A binder for this site has to reconcile two kinds of chemistry. The target, an LSM domain protein from Lactobacillales, presents aromatic side chains on its strands, flanked by charged residues and a hydroxyl-rich loop. Covering the greasy part must leave the polar groups with partners.

Target sequence: MELEKYVGRDVKIIDCDNKIWIGRVKNIDFAFDHDDYEYDEIGLKAEGYSTTEFVFPENEIKSIEIINQATDES

Starting design, an 89-residue helical minibinder: GESEEEIKRKMRELIIEIREIFTPEDIKSGTPTRAQMREARGDLRELFGYALRLGFEEIAEAIRRFLEEEPLTPREVLEFAEYLYRRIN

Predicted starting complex, target first:
Amino acid sequence: MELEKYVGRDVKIIDCDNKIWIGRVKNIDFAFDHDDYEYDEIGLKAEGYSTTEFVFPENEIKSIEIINQATDES
Amino acid sequence: GESEEEIKRKMRELIIEIREIFTPEDIKSGTPTRAQMREARGDLRELFGYALRLGFEEIAEAIRRFLEEEPLTPREVLEFAEYLYRRIN
Repeated sequence: MELEKYVGRDVKIIDCDNKIWIGRVKNIDFAFDHDDYEYDEIGLKAEGYSTTEFVFPENEIKSIEIINQATDES
Repeated sequence: GESEEEIKRKMRELIIEIREIFTPEDIKSGTPTRAQMREARGDLRELFGYALRLGFEEIAEAIRRFLEEEPLTPREVLEFAEYLYRRIN
């Protein structure tokens, strides 16, 4: 899964625990930059949280889809 | 560098962040996601570091034990966060 195309986009994530997350992808942390990471990771500014950004490694993402209503930019 | 009061303020901010992680539904269900628990454990590890810097040995030991030997539910994390908040004020 190529996660970099979601950076800056509003998304819906269903995680491996079947929780639904709505928010904006703020960043990506590539596995090759870290000795102990097997998967790329994205940071999500989840709706309803004032300061917390949640981290989702690729292997914990069941699905991710863009929910942007007005644009098809990548 | 940082004064004791500045470090305590940062610790309070971390505790408040921990309180935000879990919703009322999460507390009721008792089943946190991995993303939520990962964030909470990270905040607790930061708190551990601050406790060590202040010489708060009893608090640091409590955090270490919580992270290493305790099963973690949303309720347990929030109760521990309340305990820590009371101890540093």

Every structure and outcome here is computed, and none has been confirmed by experiment. Each step mutates the running best, which at first is the starting design.

## Step 1: Asp26 to Leu

Asp26, in the binder's second helix, forms a salt bridge with target Lys19. With Leu here, predicted affinity is lower than for the running best. No reliable pose emerges, plausibly because a hydrocarbon side chain cannot answer the lysine's charge.

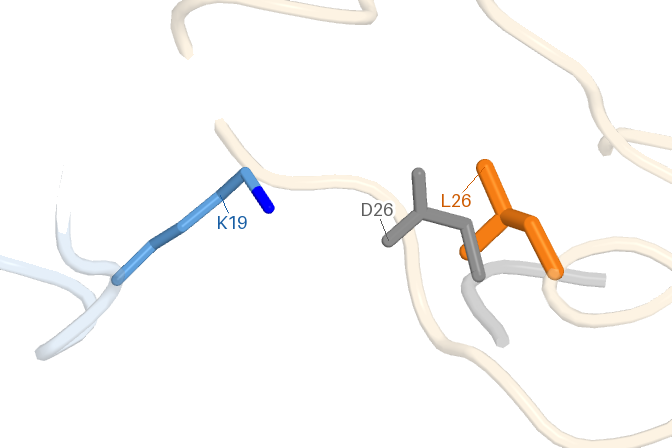
Asp26 to Leu beside target Lys19, with the old side chain gray, the new one orange and target residues blue. Dashes in these pictures mark polar contacts in a single prediction; the text counts only contacts that most of the models share.

## Step 2: Ala35 to Tyr

Ala35, in the third helix, rests against target Phe56. If Tyr is tested here, it should come out behind the running best. The modelled complex becomes uncertain, suggesting that a ring cannot fit where a methyl group sat.

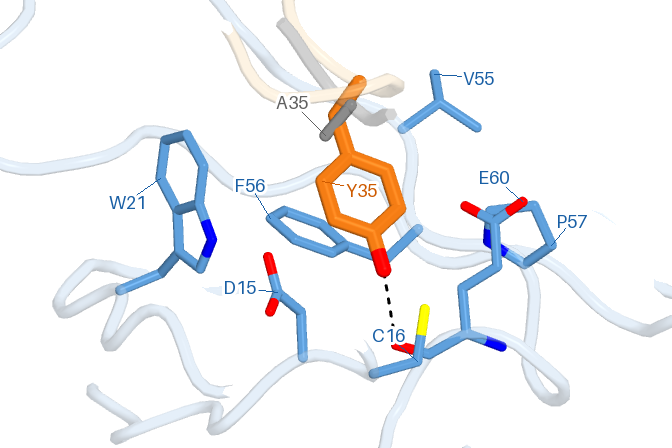
Ala35 to Tyr near target Trp21, Val55 and Phe56.

## Step 3: Arg34 to Tyr

Binder Arg34 lies against target Cys16 and Glu60, and its backbone hydrogen-bonds to target Asp17. In the Tyr variant, the predicted hold is weaker. The binder cannot be placed with confidence; these acidic neighbours probably prefer a flexible cation.

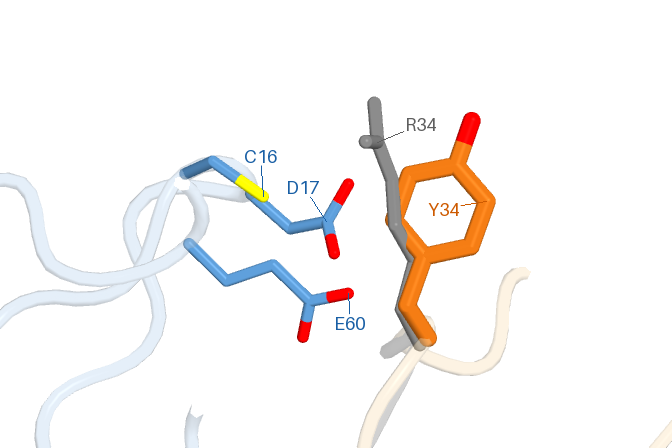
Arg34 to Tyr with target Cys16, Asp17 and Glu60.

## Step 4: Arg38 to Tyr

One helical turn along, Arg38 hydrogen-bonds to the target's Val55 backbone, touches Pro57 and forms a salt bridge with Glu60. Tyr is expected to make the design bind worse. There is no dependable pose, perhaps because tyrosine cannot supply arginine's combination of charge and hydrogen-bond donors.

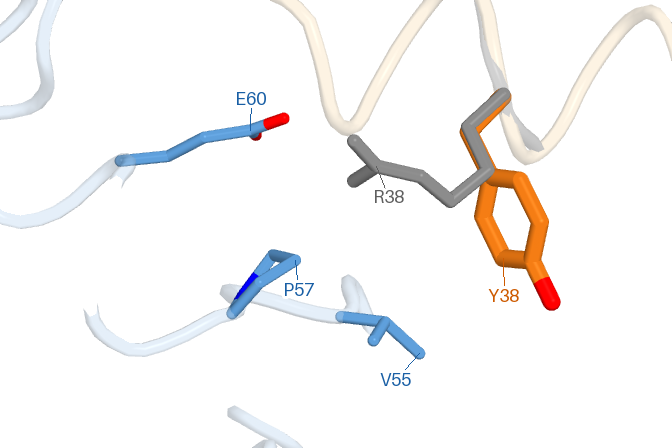
Arg38 to Tyr, overlaid on the earlier pose, with target Val55, Pro57 and Glu60.

## Step 5: Ala35 to Trp

Trp replaces the binder methyl group that meets target Phe56. Predicted affinity falls below that of the running best. As with Tyr, the docking is uncertain, which again points to limited room.

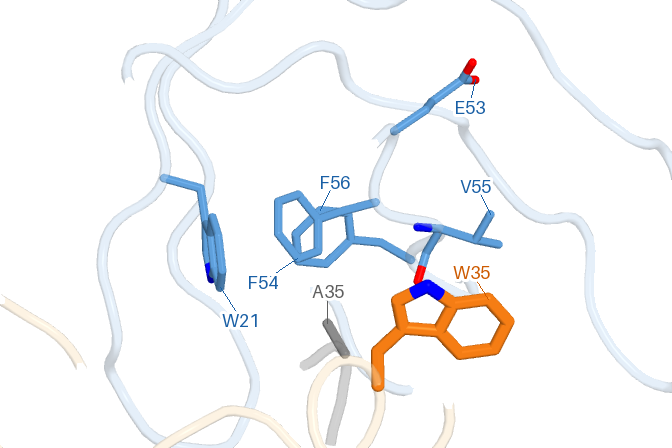
Ala35 to Trp near target Trp21, Phe54 and Phe56.

## Step 6: Glu39 to Ala

Glu39, in the third helix, leans on target Thr52 without a salt bridge. The Ala variant should come out ahead, and it becomes the running best.

Ala39 touches target Phe54 instead. Three other binder residues gain packing: Glu17 with target Thr51, Ile21 with Thr52 and Arg38 with Val55. Removing an unpaired charge and some bulk may let the binder settle closer.

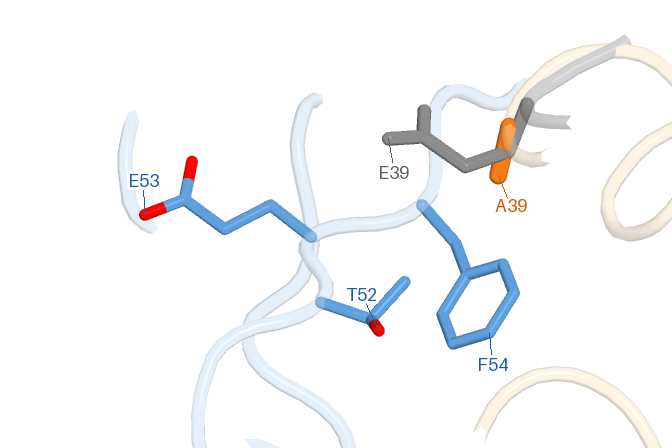
Glu39 to Ala with target Thr52, Glu53 and Phe54.

## Step 7: Arg34 to Lys and Pro71 to Gly

Arg34 retains its earlier contacts and by now also forms a salt bridge with target Asp17. Pro71, in a binder loop, has no lasting contact with the target. In the double variant, the predicted hold is stronger, and both mutations are carried forward.

Lys34 reproduces the arginine's interactions, so either cation seems to serve, and Gly71 makes no steady contact. The contacts do not explain the gain, and neither mutation can be credited alone.

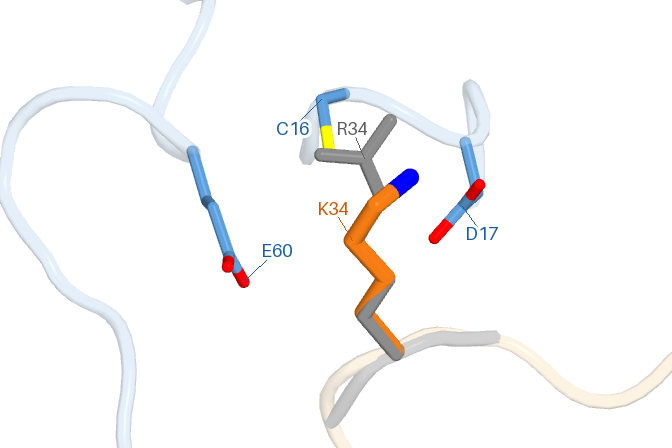
Arg34 to Lys with target Cys16, Asp17 and Glu60.

## Step 8: Glu20 to Val

Glu20, in the first helix, packs against target Tyr49 and Thr52 and hydrogen-bonds to both backbone and side chains of Ser50, Thr51 and Thr52. Val is predicted to make the design bind worse.

Val20 reaches only Tyr49, by packing and a backbone hydrogen bond. Binder Glu17 shifts toward Tyr49 and Ser50, and Ile21 loses its contacts with the loop. The likely cost is the carboxylate, which accepts several hydrogen bonds where valine's side chain accepts none.

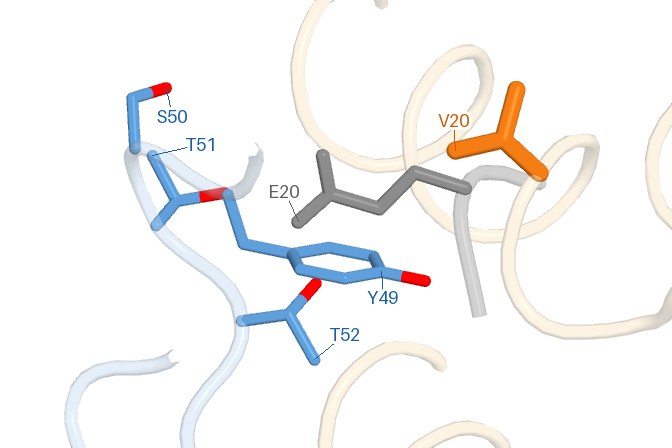
Glu20 to Val beside target Tyr49, Ser50, Thr51 and Thr52.

## Step 9: Ala35 to Val

Val makes a modest enlargement of the binder side chain facing target Phe56. The variant's computed affinity is lower than that of the running best.

Val35 touches target Trp21, Phe54 and Phe56, and binder Gln36 reaches Lys19, but Lys34 loses its salt bridge to Asp17. Extra bulk may displace the helix, and valine also suits helices less than alanine does. More contacts need not mean a better fit.

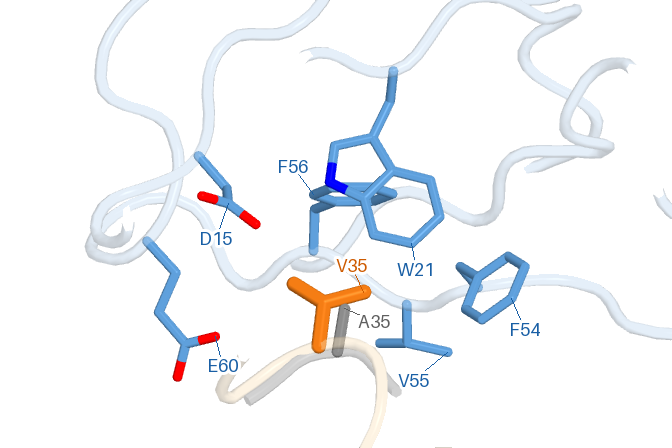
Ala35 to Val among target Trp21, Phe54 and Phe56.

## Step 10: Ile21 to Asn

Ile21, in the first helix, contacts target Thr52 and makes a backbone hydrogen bond to Tyr49. If tested, the Asn variant should fall behind the running best.

Asn21 only grazes Tyr49 and Phe54. Binder Thr23 and Asp26 pick up Tyr49, and Thr33 picks up Trp21, while Glu17 and Glu20 lose some loop contacts. A polar amide probably fills this partly aromatic space less well than isoleucine.

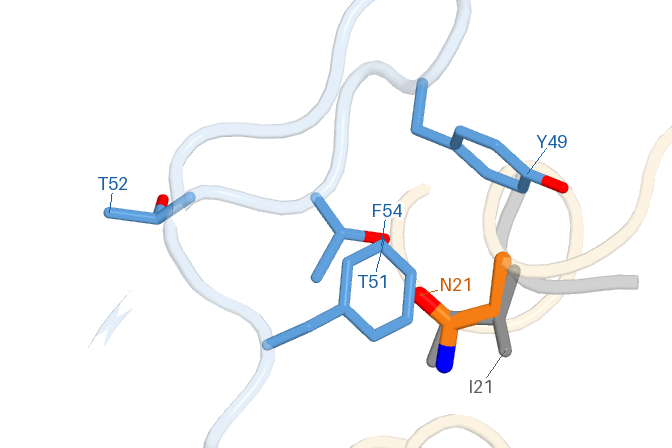
Ile21 to Asn with target Tyr49, Thr52 and Phe54.

## Step 11: Glu17 to Ala and Arg38 to Trp

Binder Glu17 hydrogen-bonds to target Thr51 and lies against Thr51 and Thr52, while Arg38 engages Val55, Pro57 and Glu60. In this variant, the predicted hold is far weaker, and no credible pose remains. Losing the Glu60 salt bridge would fit step 4, but the two mutations cannot be separated.

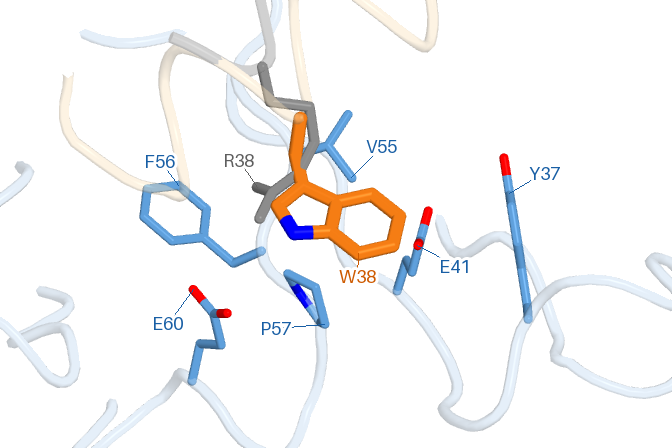
Arg38 to Trp near target Val55, Pro57 and Glu60.

## Step 12: Ala35 to Leu and Gln36 to Tyr

These binder neighbours face the aromatic patch, Ala35 at target Phe56 and Gln36 at Trp21. Together the mutations are expected to make the design bind far worse. The binder's placement is unresolved. Crowding at position 35 would match the earlier steps, though Tyr36 may contribute too.

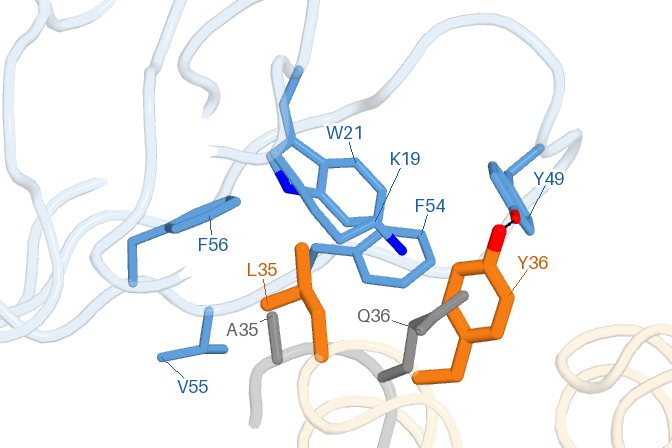
Ala35 to Leu and Gln36 to Tyr near target Trp21, Phe54 and Phe56.

## Step 13: Glu17 to His

Binder Glu17, with its hydrogen bond to target Thr51 and packing against both loop threonines, now changes alone. Predicted affinity is lower than for the running best. His17 preserves the Thr51 interactions, but both it and Ile21 are out of contact with Thr52. The stiffer ring may follow the loop less closely.

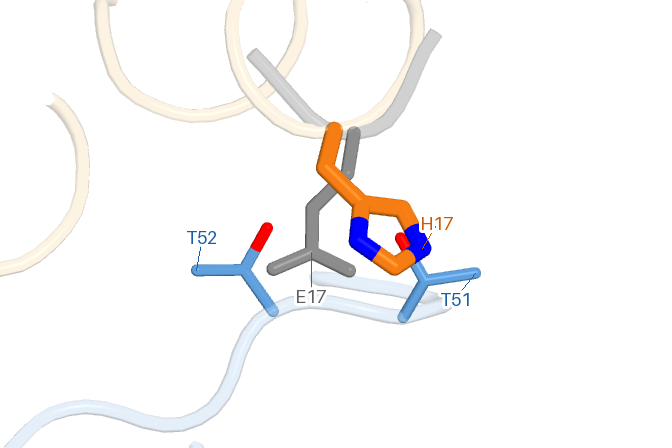
Glu17 to His with target Thr51 and Thr52.

## Step 14: Gln36 to Ile and Arg38 to Tyr

Gln36 covers target Trp21, and Arg38 bridges to Glu60 while holding Val55 and Pro57. This pair should finish far behind the running best. The prediction settles on no trustworthy arrangement. Tyr38 alone was unfavorable in the starting design, so it probably contributes; the share due to Ile36 is unknown.

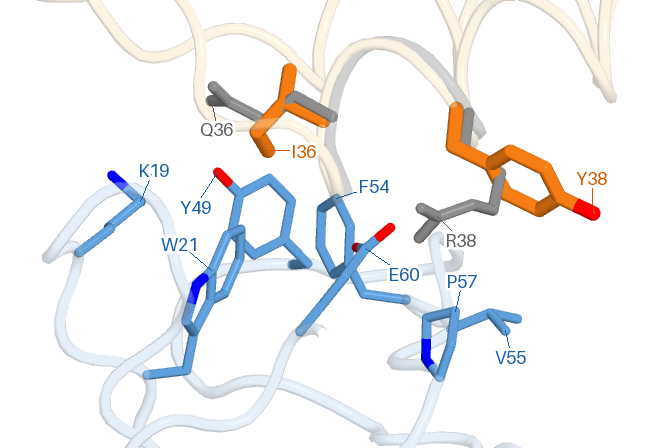
Gln36 to Ile and Arg38 to Tyr, overlaid on the earlier pose, near target Trp21, Val55 and Glu60.

## Step 15: Pro74 to Ile

Pro74, in the binder's fifth helix, has no sustained contact with the target. In the Ile variant, the modelled hold is stronger, making it the running best.

Ile74 also stays clear of the interface. Elsewhere, binder Thr23 packs against target Tyr49, Asp26 hydrogen-bonds to it, and Ala35 gains Phe54, while Glu17 and Glu20 give up some loop contacts. The effect is presumably indirect, through the binder's fold. Much the same loop rearrangement accompanied a loss in step 10, so it cannot by itself explain this gain.

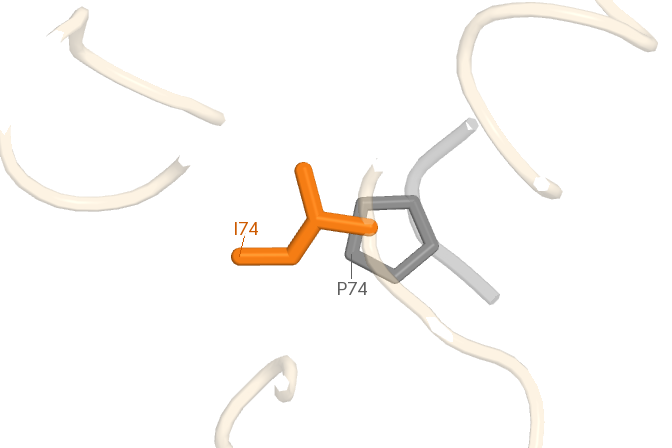
Pro74 to Ile, with no target residue close enough to be drawn.

## Step 16: Glu17 to Asp and Glu20 to Lys

Binder Glu17 now merely brushes target Thr51 and Thr52, and Glu20 hydrogen-bonds to Thr51. The two mutations are predicted to make the design bind worse.

Asp17 of the binder hydrogen-bonds along the target backbone from Ser50 to Thr52, and Lys20 engages Gly48 and Tyr49. Despite these and other new contacts, binder Thr23 and Asp26 lose Tyr49, and Lys34 loses Cys16. The binder appears to shift at a net cost, which cannot be assigned to either mutation.

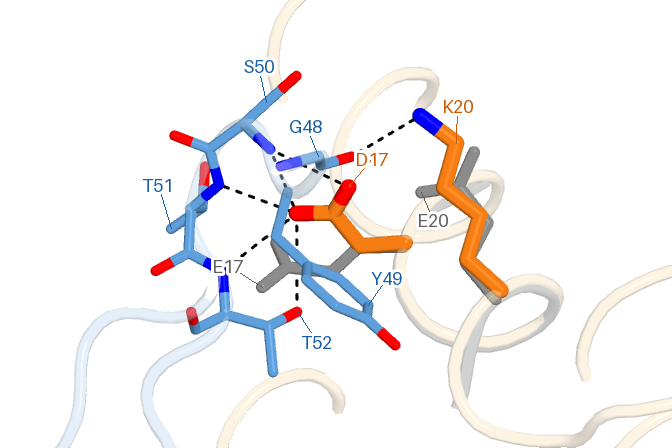
Glu17 to Asp and Glu20 to Lys, with the old binder overlaid on the new pose, beside target Gly48 through Thr52.

## The resulting design

The overall best comes from step 15 and carries Arg34 to Lys, Glu39 to Ala, Pro71 to Gly and Pro74 to Ile. It is predicted to bind far better than the starting design, with a confidently modelled interface.

Final sequence: GESEEEIKRKMRELIIEIREIFTPEDIKSGTPTKAQMRAARGDLRELFGYALRLGFEEIAEAIRRFLEEEGLTIREVLEFAEYLYRRIN

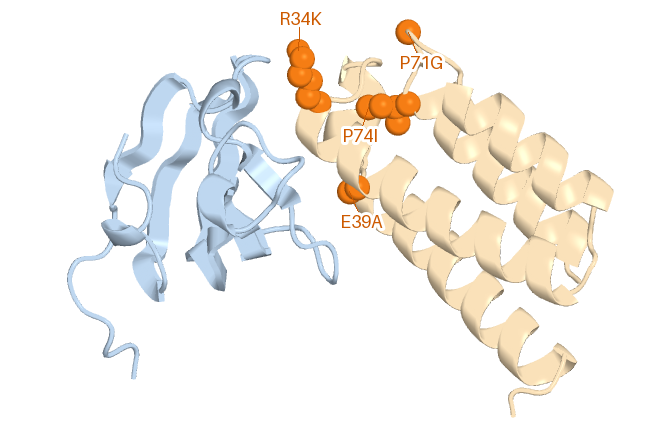
The final complex, with the target pale blue, the binder pale orange and side chains that differ from the start as orange spheres.

## What this target wants

The predictions favor a third helix that fits closely over the target's aromatic patch, with a cation at each side. Binder position 35 prefers Ala against Phe54 and Phe56, with Gln36 alongside on Trp21 and Phe54. Lys or Arg at 34 pairs with target Asp17, and Arg38 ties Glu60 to the Val55 backbone. At 39, small, neutral Ala is preferred to Glu.

Around this core, the favored binder residues are Asp26 for target Lys19 and Tyr49, Glu20 for hydrogen bonding to the Thr51 loop, and hydrophobic Ile21 for Phe54. Binder Thr23 rests on Tyr49 and Thr33 on Asp17 and Lys19, though neither was varied. Glu is preferred to His at binder position 17, and Ile to Pro at 74, away from the interface.

The predictions disfavor enlarging position 35, putting aromatic rings at 34 or 38, making 21 polar, and replacing the carboxylates at 20 or 26 with hydrocarbon.